# Reading mutations in a nanobody against an anti-sigma-B factor antagonist

The target, an anti-sigma-B factor antagonist from Cyanophyceae: MSALKIFNPTGWLGGQEANPPLLQETTAAINQGAKAILIDFTHVTFVDSMGVGILVRILKRAEKDGCHLYLCAMNSSARMIMDMIGVDQVFDIHPDRESVDRAVAERFS

The starting nanobody: QVQLVESGGGLVQAGGSLRLSCAASGSDFSKNPFGWYRQAPGKQRELVAAIKSKGKAAYADSVKGRFTLSRDNAKNTVYLQMNSLKPEDTAVYYCNVGLSGRYWGQGTQVTVSS

Modelled complex:
Amino acid sequence: MSALKIFNPTGWLGGQEANPPLLQETTAAINQGAKAILIDFTHVTFVDSMGVGILVRILKRAEKDGCHLYLCAMNSSARMIMDMIGVDQVFDIHPDRESVDRAVAERFS
Amino acid sequence: QVQLVESGGGLVQAGGSLRLSCAASGSDFSKNPFGWYRQAPGKQRELVAAIKSKGKAAYADSVKGRFTLSRDNAKNTVYLQMNSLKPEDTAVYYCNVGLSGRYWGQGTQVTVSS
């Protein structure tokens, strides 16, 4: 299933990074024909509003090429920030990796 | 330039109450979301309560029903009423405008003794 590409960022998503590695890596996968992207937040410790902005940029890029973006394992703080910014409803957010695997199997079966 | 000043922290017995205040200056306070975060020793900073510029407050599950966030746009101030305090609420509390990692106040210490 080379159509799903999985990313496991760590630490702080956002801050003042001029050229975010996550955006670069996901864009490369989309350019190479990925049909779905999963960003697994298990090891993400902090998300700020700039980090949400990175996620929105990834979403827009994925949508342009028909690539579906999944997020999973976001902690409560990240979920609250998504809600407060007003973008929680545009992302396909799952509780864990197993939930995404089921959704991918259903979508691409 | 945004400046944030937290106050109202202190030492309190378990079951007690405290009211935190955050005065903001410089930016358009009424148009920004606002949040209270806390950081306990050895732990990561976590969002405990947030409020939209126009909307209801949201709370972390660990404080829901015990904490109440309100804003006074005329005074450019937000308040966090903390009731039924527990030792696990001990932390430095920070207010934040825009839910950004860039603009923090100095924090105010809350210590809840058992």

The target's site combines helical residues (Ser49, Ser77, Met80, Ile81, Asp83, Met84, Ile85) with loop residues (Trp12, Gln16, Thr45, Phe46, Asp48, Asn75). Numbering runs sequentially along each chain, without an antibody scheme. Every structure and outcome here is computed, not measured in an assay. Each step mutates the running best, initially the starting nanobody.

## 1. Gly101Phe

How would you describe the impact of Gly101Phe on binding? Negative, the prediction suggests. Gly101, in CDR3, only grazes the target's Trp12, Phe46 and Asp48. A ring may be too bulky here, but the variant's placement is too uncertain to tell.

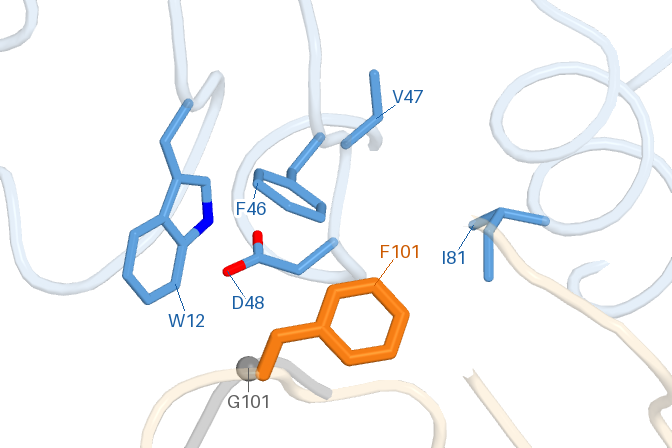
Gly101Phe beside Trp12, Phe46 and Asp48, with the old side chain gray, the new one orange and target residues blue. Here and below, any dashes link polar atoms that lie close in one sampled model; a bond that most other predictions lack is treated as absent in the text.

## 2. Gly101Ile

Is Gly101Ile harmful or helpful to the complex? Harmful, as modelled. Again no reliable arrangement emerges. Branched isoleucine may restrict a loop that glycine leaves free to bend.

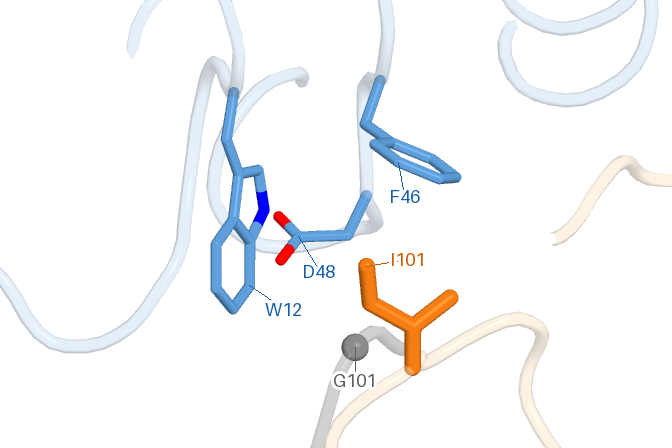
Gly101Ile with the target's Trp12, Phe46 and Asp48.

## 3. Lys52Ile

Does Lys52Ile bring about stronger binding than that of the running best? No, predicted binding weakens. Lys52, in CDR2, rests against the target's Met84. Isoleucine may lack the necessary reach, although its contacts cannot be established.

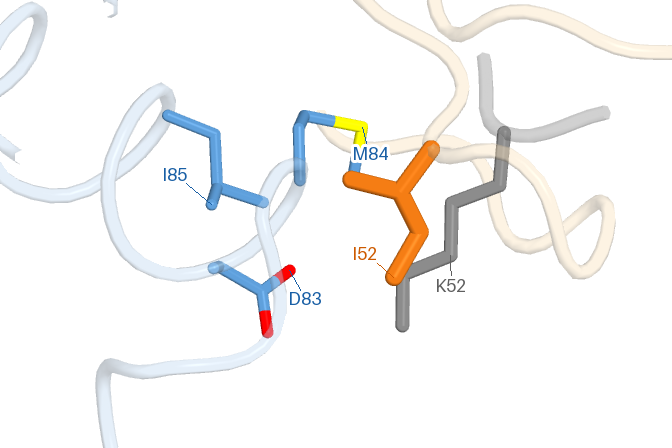
Lys52Ile laid onto the earlier design's pose, with the target's Asp83, Met84 and Ile85.

## 4. Gly98Tyr and Gly101Ala

Would the variant with Gly98Tyr and Gly101Ala bind better or worse than the running best? Far worse, by prediction. These CDR3 glycines lightly brush the target, Gly98 at Ser49. With both replaced, the model finds no dependable fit, and neither mutation can be blamed alone.

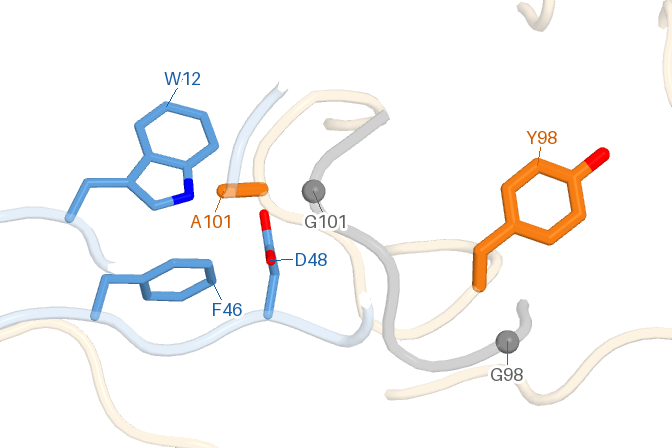
Gly98Tyr and Gly101Ala, with the target's Trp12, Phe46 and Asp48.

## 5. Ala58Lys and Gly98Asn

Do Ala58Lys and Gly98Asn together hurt or help binding? They are predicted to help, and both carry forward. In CDR2, Ala58 hardly reaches the target's Met80 and Met84, whereas lysine lies against Asp83 and Met84 and forms a salt bridge with Asp83.

Asn98's backbone now hydrogen-bonds to the target's Ser49, and Lys52 bonds to the target's Met84 backbone. The charge pairing is a plausible contributor, but the two mutations' effects cannot be separated.

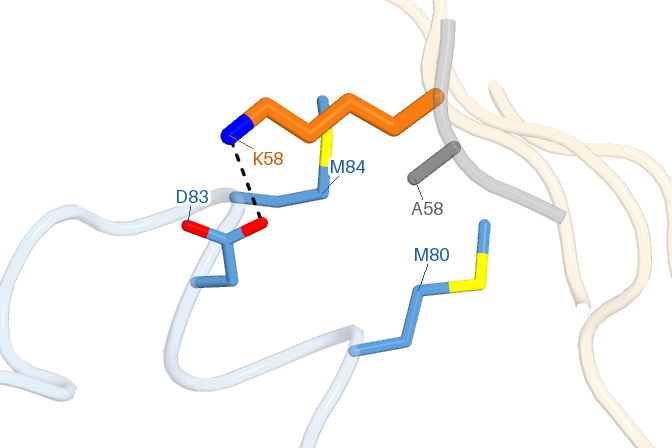
Ala58Lys with the target's Met80, Asp83 and Met84.

## 6. Lys52Ser

How should Lys52Ser be ranked against the running best? Below it in predicted binding. Serine gives up lysine's packing and hydrogen bond at the target's Met84, though the binder's Arg102 gains contact with the target's Gln16. As with isoleucine, a shorter side chain seems insufficient.

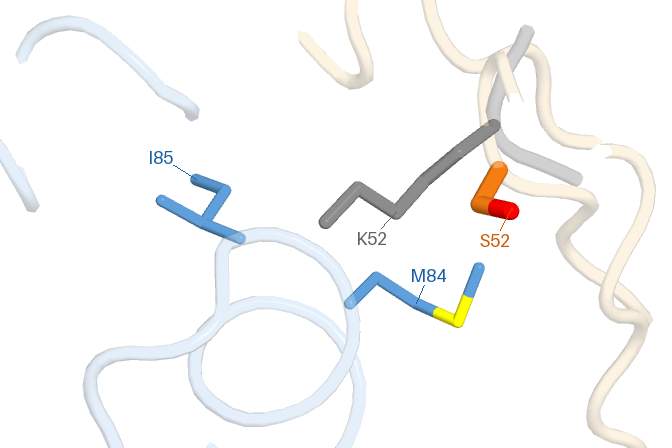
Lys52Ser with the target's Met84 and Ile85.

## 7. Ser100Lys

What is the impact of Ser100Lys on binding? Negative, most likely, according to the model. Both side chains at this CDR3 position only skim the target's Asp48 and Ser49, and lysine forms no salt bridge. The contacts leave the decline unexplained.

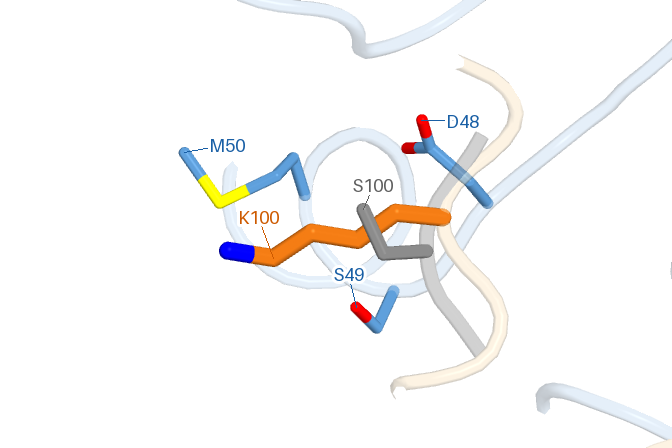
Ser100Lys with the target's Asp48, Ser49 and Met50.

## 8. Pro33Met

Is Pro33Met harmful or helpful to the complex? Helpful, the model predicts, so it joins the running best. Pro33, in CDR1, has no consistent contact, while methionine reaches the target's Met84. The binder's Leu99 also gains contact with the target's Ile81. A flexible, nonpolar side chain probably covers this hydrophobic patch more fully.

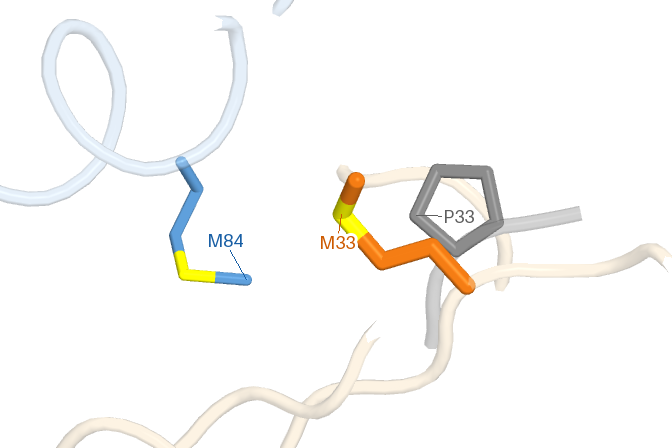
Pro33Met with the target's Met84.

## 9. Leu99Phe

Does Leu99Phe strengthen binding over the running best? Yes, much stronger binding is predicted, and it is kept. In CDR3, phenylalanine preserves leucine's backbone-to-backbone hydrogen bond with the target's Ser49 and extends the packing from Ile81 and Met84 to Ile85. Elsewhere, the binder's Leu47 settles against the target's Ser77, and Arg102 hydrogen-bonds to the target's Gln16.

Hydrogen bonds are also lost: leucine's additional one to the target's Ser49, and those from Lys52 and Gly101 to the target's Met84 and Asp48, respectively. The ring's broader hydrophobic contact apparently outweighs them.

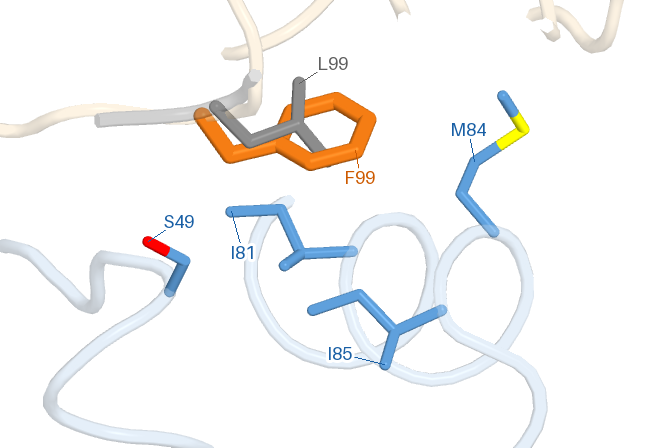
Leu99Phe with the target's Ser49, Ile81, Met84 and Ile85.

## 10. Arg102Tyr

Would Arg102Tyr bind better or worse than the running best? Neither; predicted binding is about the same, and arginine stays. Arg102, in CDR3, contacts and hydrogen-bonds to the target's Gln16. Tyrosine bonds to that residue's backbone and lies against Trp12, Gly15 and Gln16, apparently an even trade.

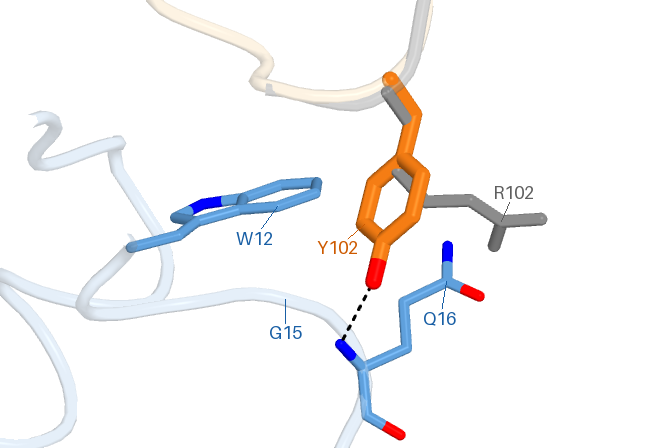
Arg102Tyr with the target's Trp12, Gly15 and Gln16.

## 11. Tyr59Val and Phe99Ile

Do Tyr59Val and Phe99Ile together hurt or help binding? They hurt greatly in the prediction. Position 59, in CDR2, only brushes the target's Met80 either way. Ile99 contacts the target's Asp48, Ser49, Ile81 and Ile85 but leaves Met84. Asn98 loses its bond to the target's Ser49, while Lys52 regains its bond to the target's Met84. Losing the ring is a plausible cause, though this step cannot isolate it.

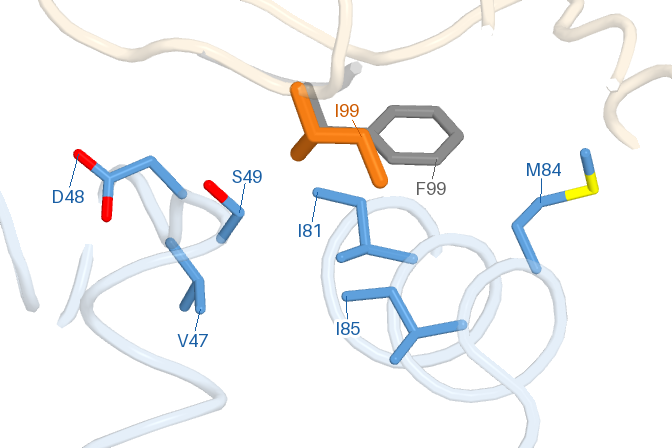
Phe99Ile with the target's Ser49, Ile81, Met84 and Ile85.

## 12. Gly101Met

Where should Gly101Met rank against the running best? Below it, as computed. Methionine presses against the target's Trp12, Phe46 and Asp48, which glycine only grazes, and Phe99 adds a backbone hydrogen bond to the target's Ser49. These gains do not explain the decline; any side chain here may strain the loop.

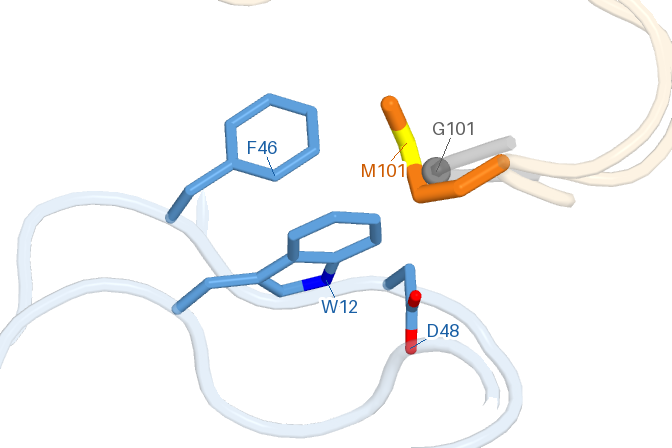
Gly101Met with the target's Trp12, Phe46 and Asp48.

## 13. Gly101Asp

How would you describe the impact of Gly101Asp? Negative for predicted binding. Aspartate meets the target's Trp12 and Gly15 but brings a like charge near Asp48. The binder's Asn98 and Arg102 lose their hydrogen bonds, although Phe99 gains one. Repulsion may add to the general cost of replacing this glycine.

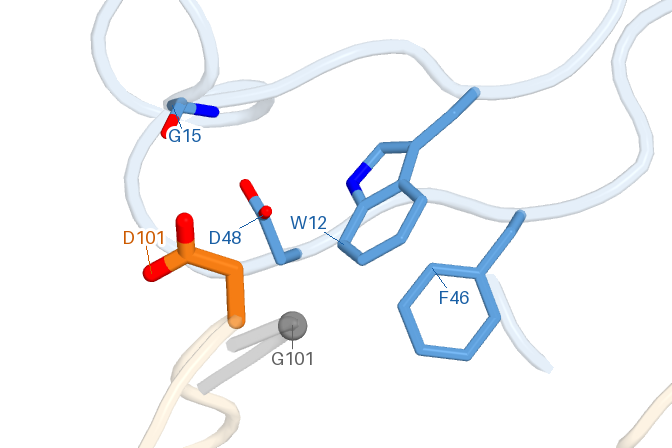
Gly101Asp with the target's Trp12, Gly15, Phe46 and Asp48.

## 14. Phe99Asn

Is Phe99Asn harmful or helpful to the complex? Very harmful, as modelled. Asparagine retains only a faint touch on the target's Ser49, losing the backbone bond and the packing against Ile81, Met84 and Ile85. Lys58 also stops packing against the target's Asp83. A small polar group seems ill suited to this nonpolar surface.

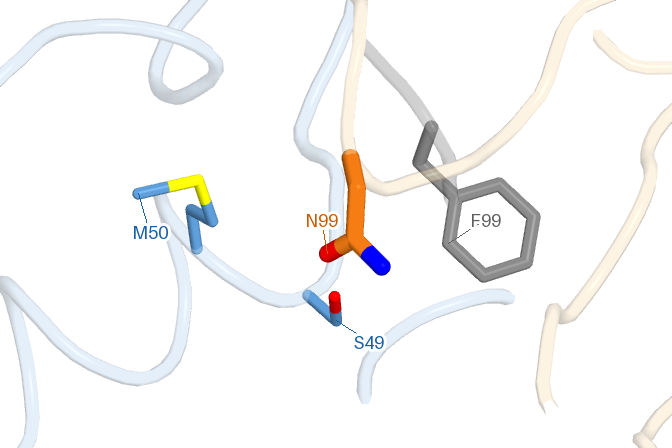
Phe99Asn, the old binder laid onto the new pose, with the target's Ser49 and Met50.

## 15. Gly101Leu

Does Gly101Leu bring about stronger binding? No, predicted binding weakens sharply. Leucine leans on the target's Trp12 and Asp48, while Lys58 loses its packing against the target's Asp83. Added bulk may shift the nanobody, disturbing contacts beyond CDR3.

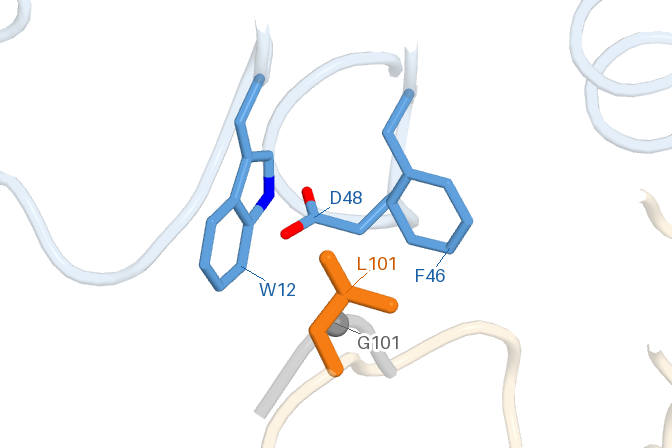
Gly101Leu with the target's Trp12, Phe46 and Asp48.

## 16. Asn98Gln

Would Asn98Gln bind better or worse than the running best? Neither; the prediction is about level, and asparagine stays. Both residues hydrogen-bond to the target's Ser49 through their own backbone, which may be why the extra side-chain length matters little.

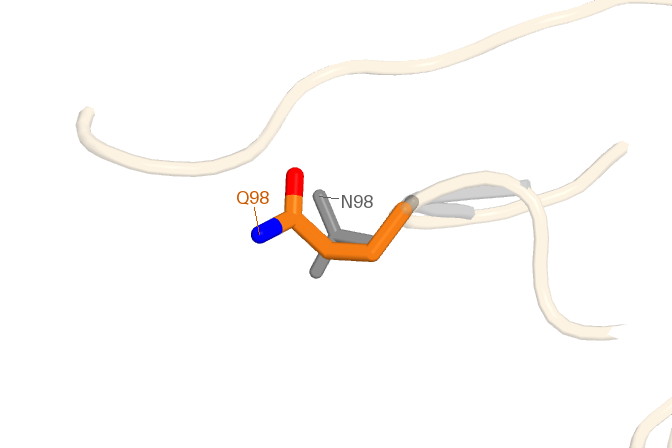
Asn98Gln, with no target residue close enough to be drawn.

## 17. Phe99Ile

Does Phe99Ile alone hurt or help binding? It is predicted to hurt greatly. Isoleucine keeps the backbone bond to the target's Ser49 and contacts Asp48, Ile81 and Ile85, but abandons Met84. Asn98 again loses its hydrogen bond. This mutation therefore suffices for a large drop without Tyr59Val, suggesting that shape matters as well as hydrophobicity.

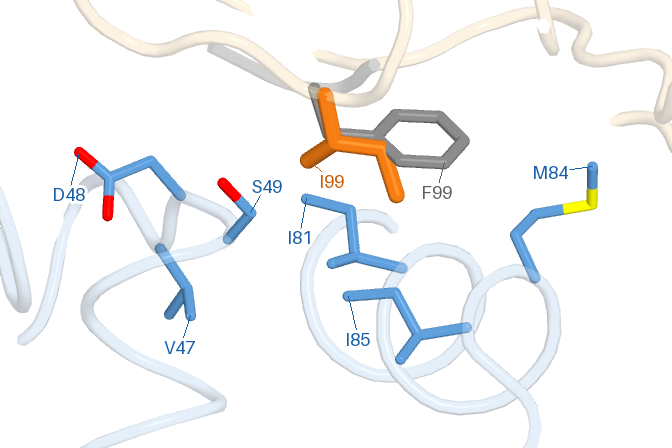
Phe99Ile with the target's Asp48, Ser49, Ile81, Met84 and Ile85.

## The resulting design

The overall best comes from step 9 and carries Pro33Met, Ala58Lys, Gly98Asn and Leu99Phe. Its interface is confidently modelled, and its predicted binding is far better than the starting nanobody's.

Its sequence: QVQLVESGGGLVQAGGSLRLSCAASGSDFSKNMFGWYRQAPGKQRELVAAIKSKGKAKYADSVKGRFTLSRDNAKNTVYLQMNSLKPEDTAVYYCNVNFSGRYWGQGTQVTVSS

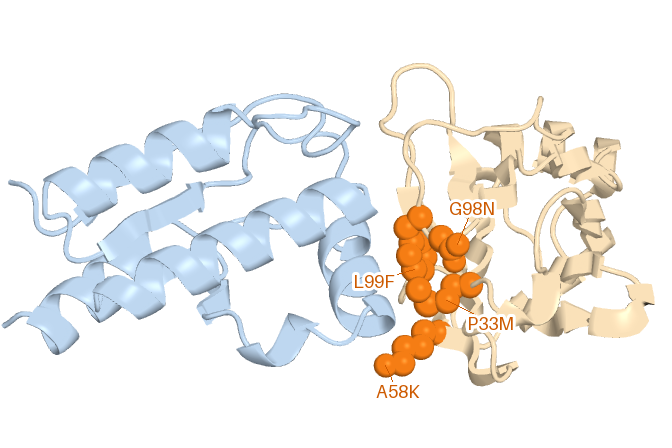
The whole final complex, target pale blue and binder pale orange, with side chains that differ from the start as orange spheres.

## What this target wants from a binder

The predictions favor close coverage of the target's Ile81, Met84 and Ile85. Phenylalanine at binder position 99 reaches all three, while Met33, Ala50, Lys52 and Lys58 surround Met84. Lys58 also pairs with the target's Asp83, and the backbone at binder positions 98 and 99 anchors to the target's Ser49. Position 98 accepts asparagine or glutamine, and 102 accepts arginine or tyrosine beside the target's Gln16.

The framework, never mutated here, completes the modelled interface: Tyr37 and Trp104 meet the target's Phe46, Gln44 meets its Thr45, and Leu47 meets its Ser77, Met80 and Ile81.

The predictions disfavor shortening the binder's Lys52, placing lysine at 100, and putting isoleucine or asparagine at 99. They also favor keeping glycine at 101, where every replacement tried fares worse, even those that add contacts.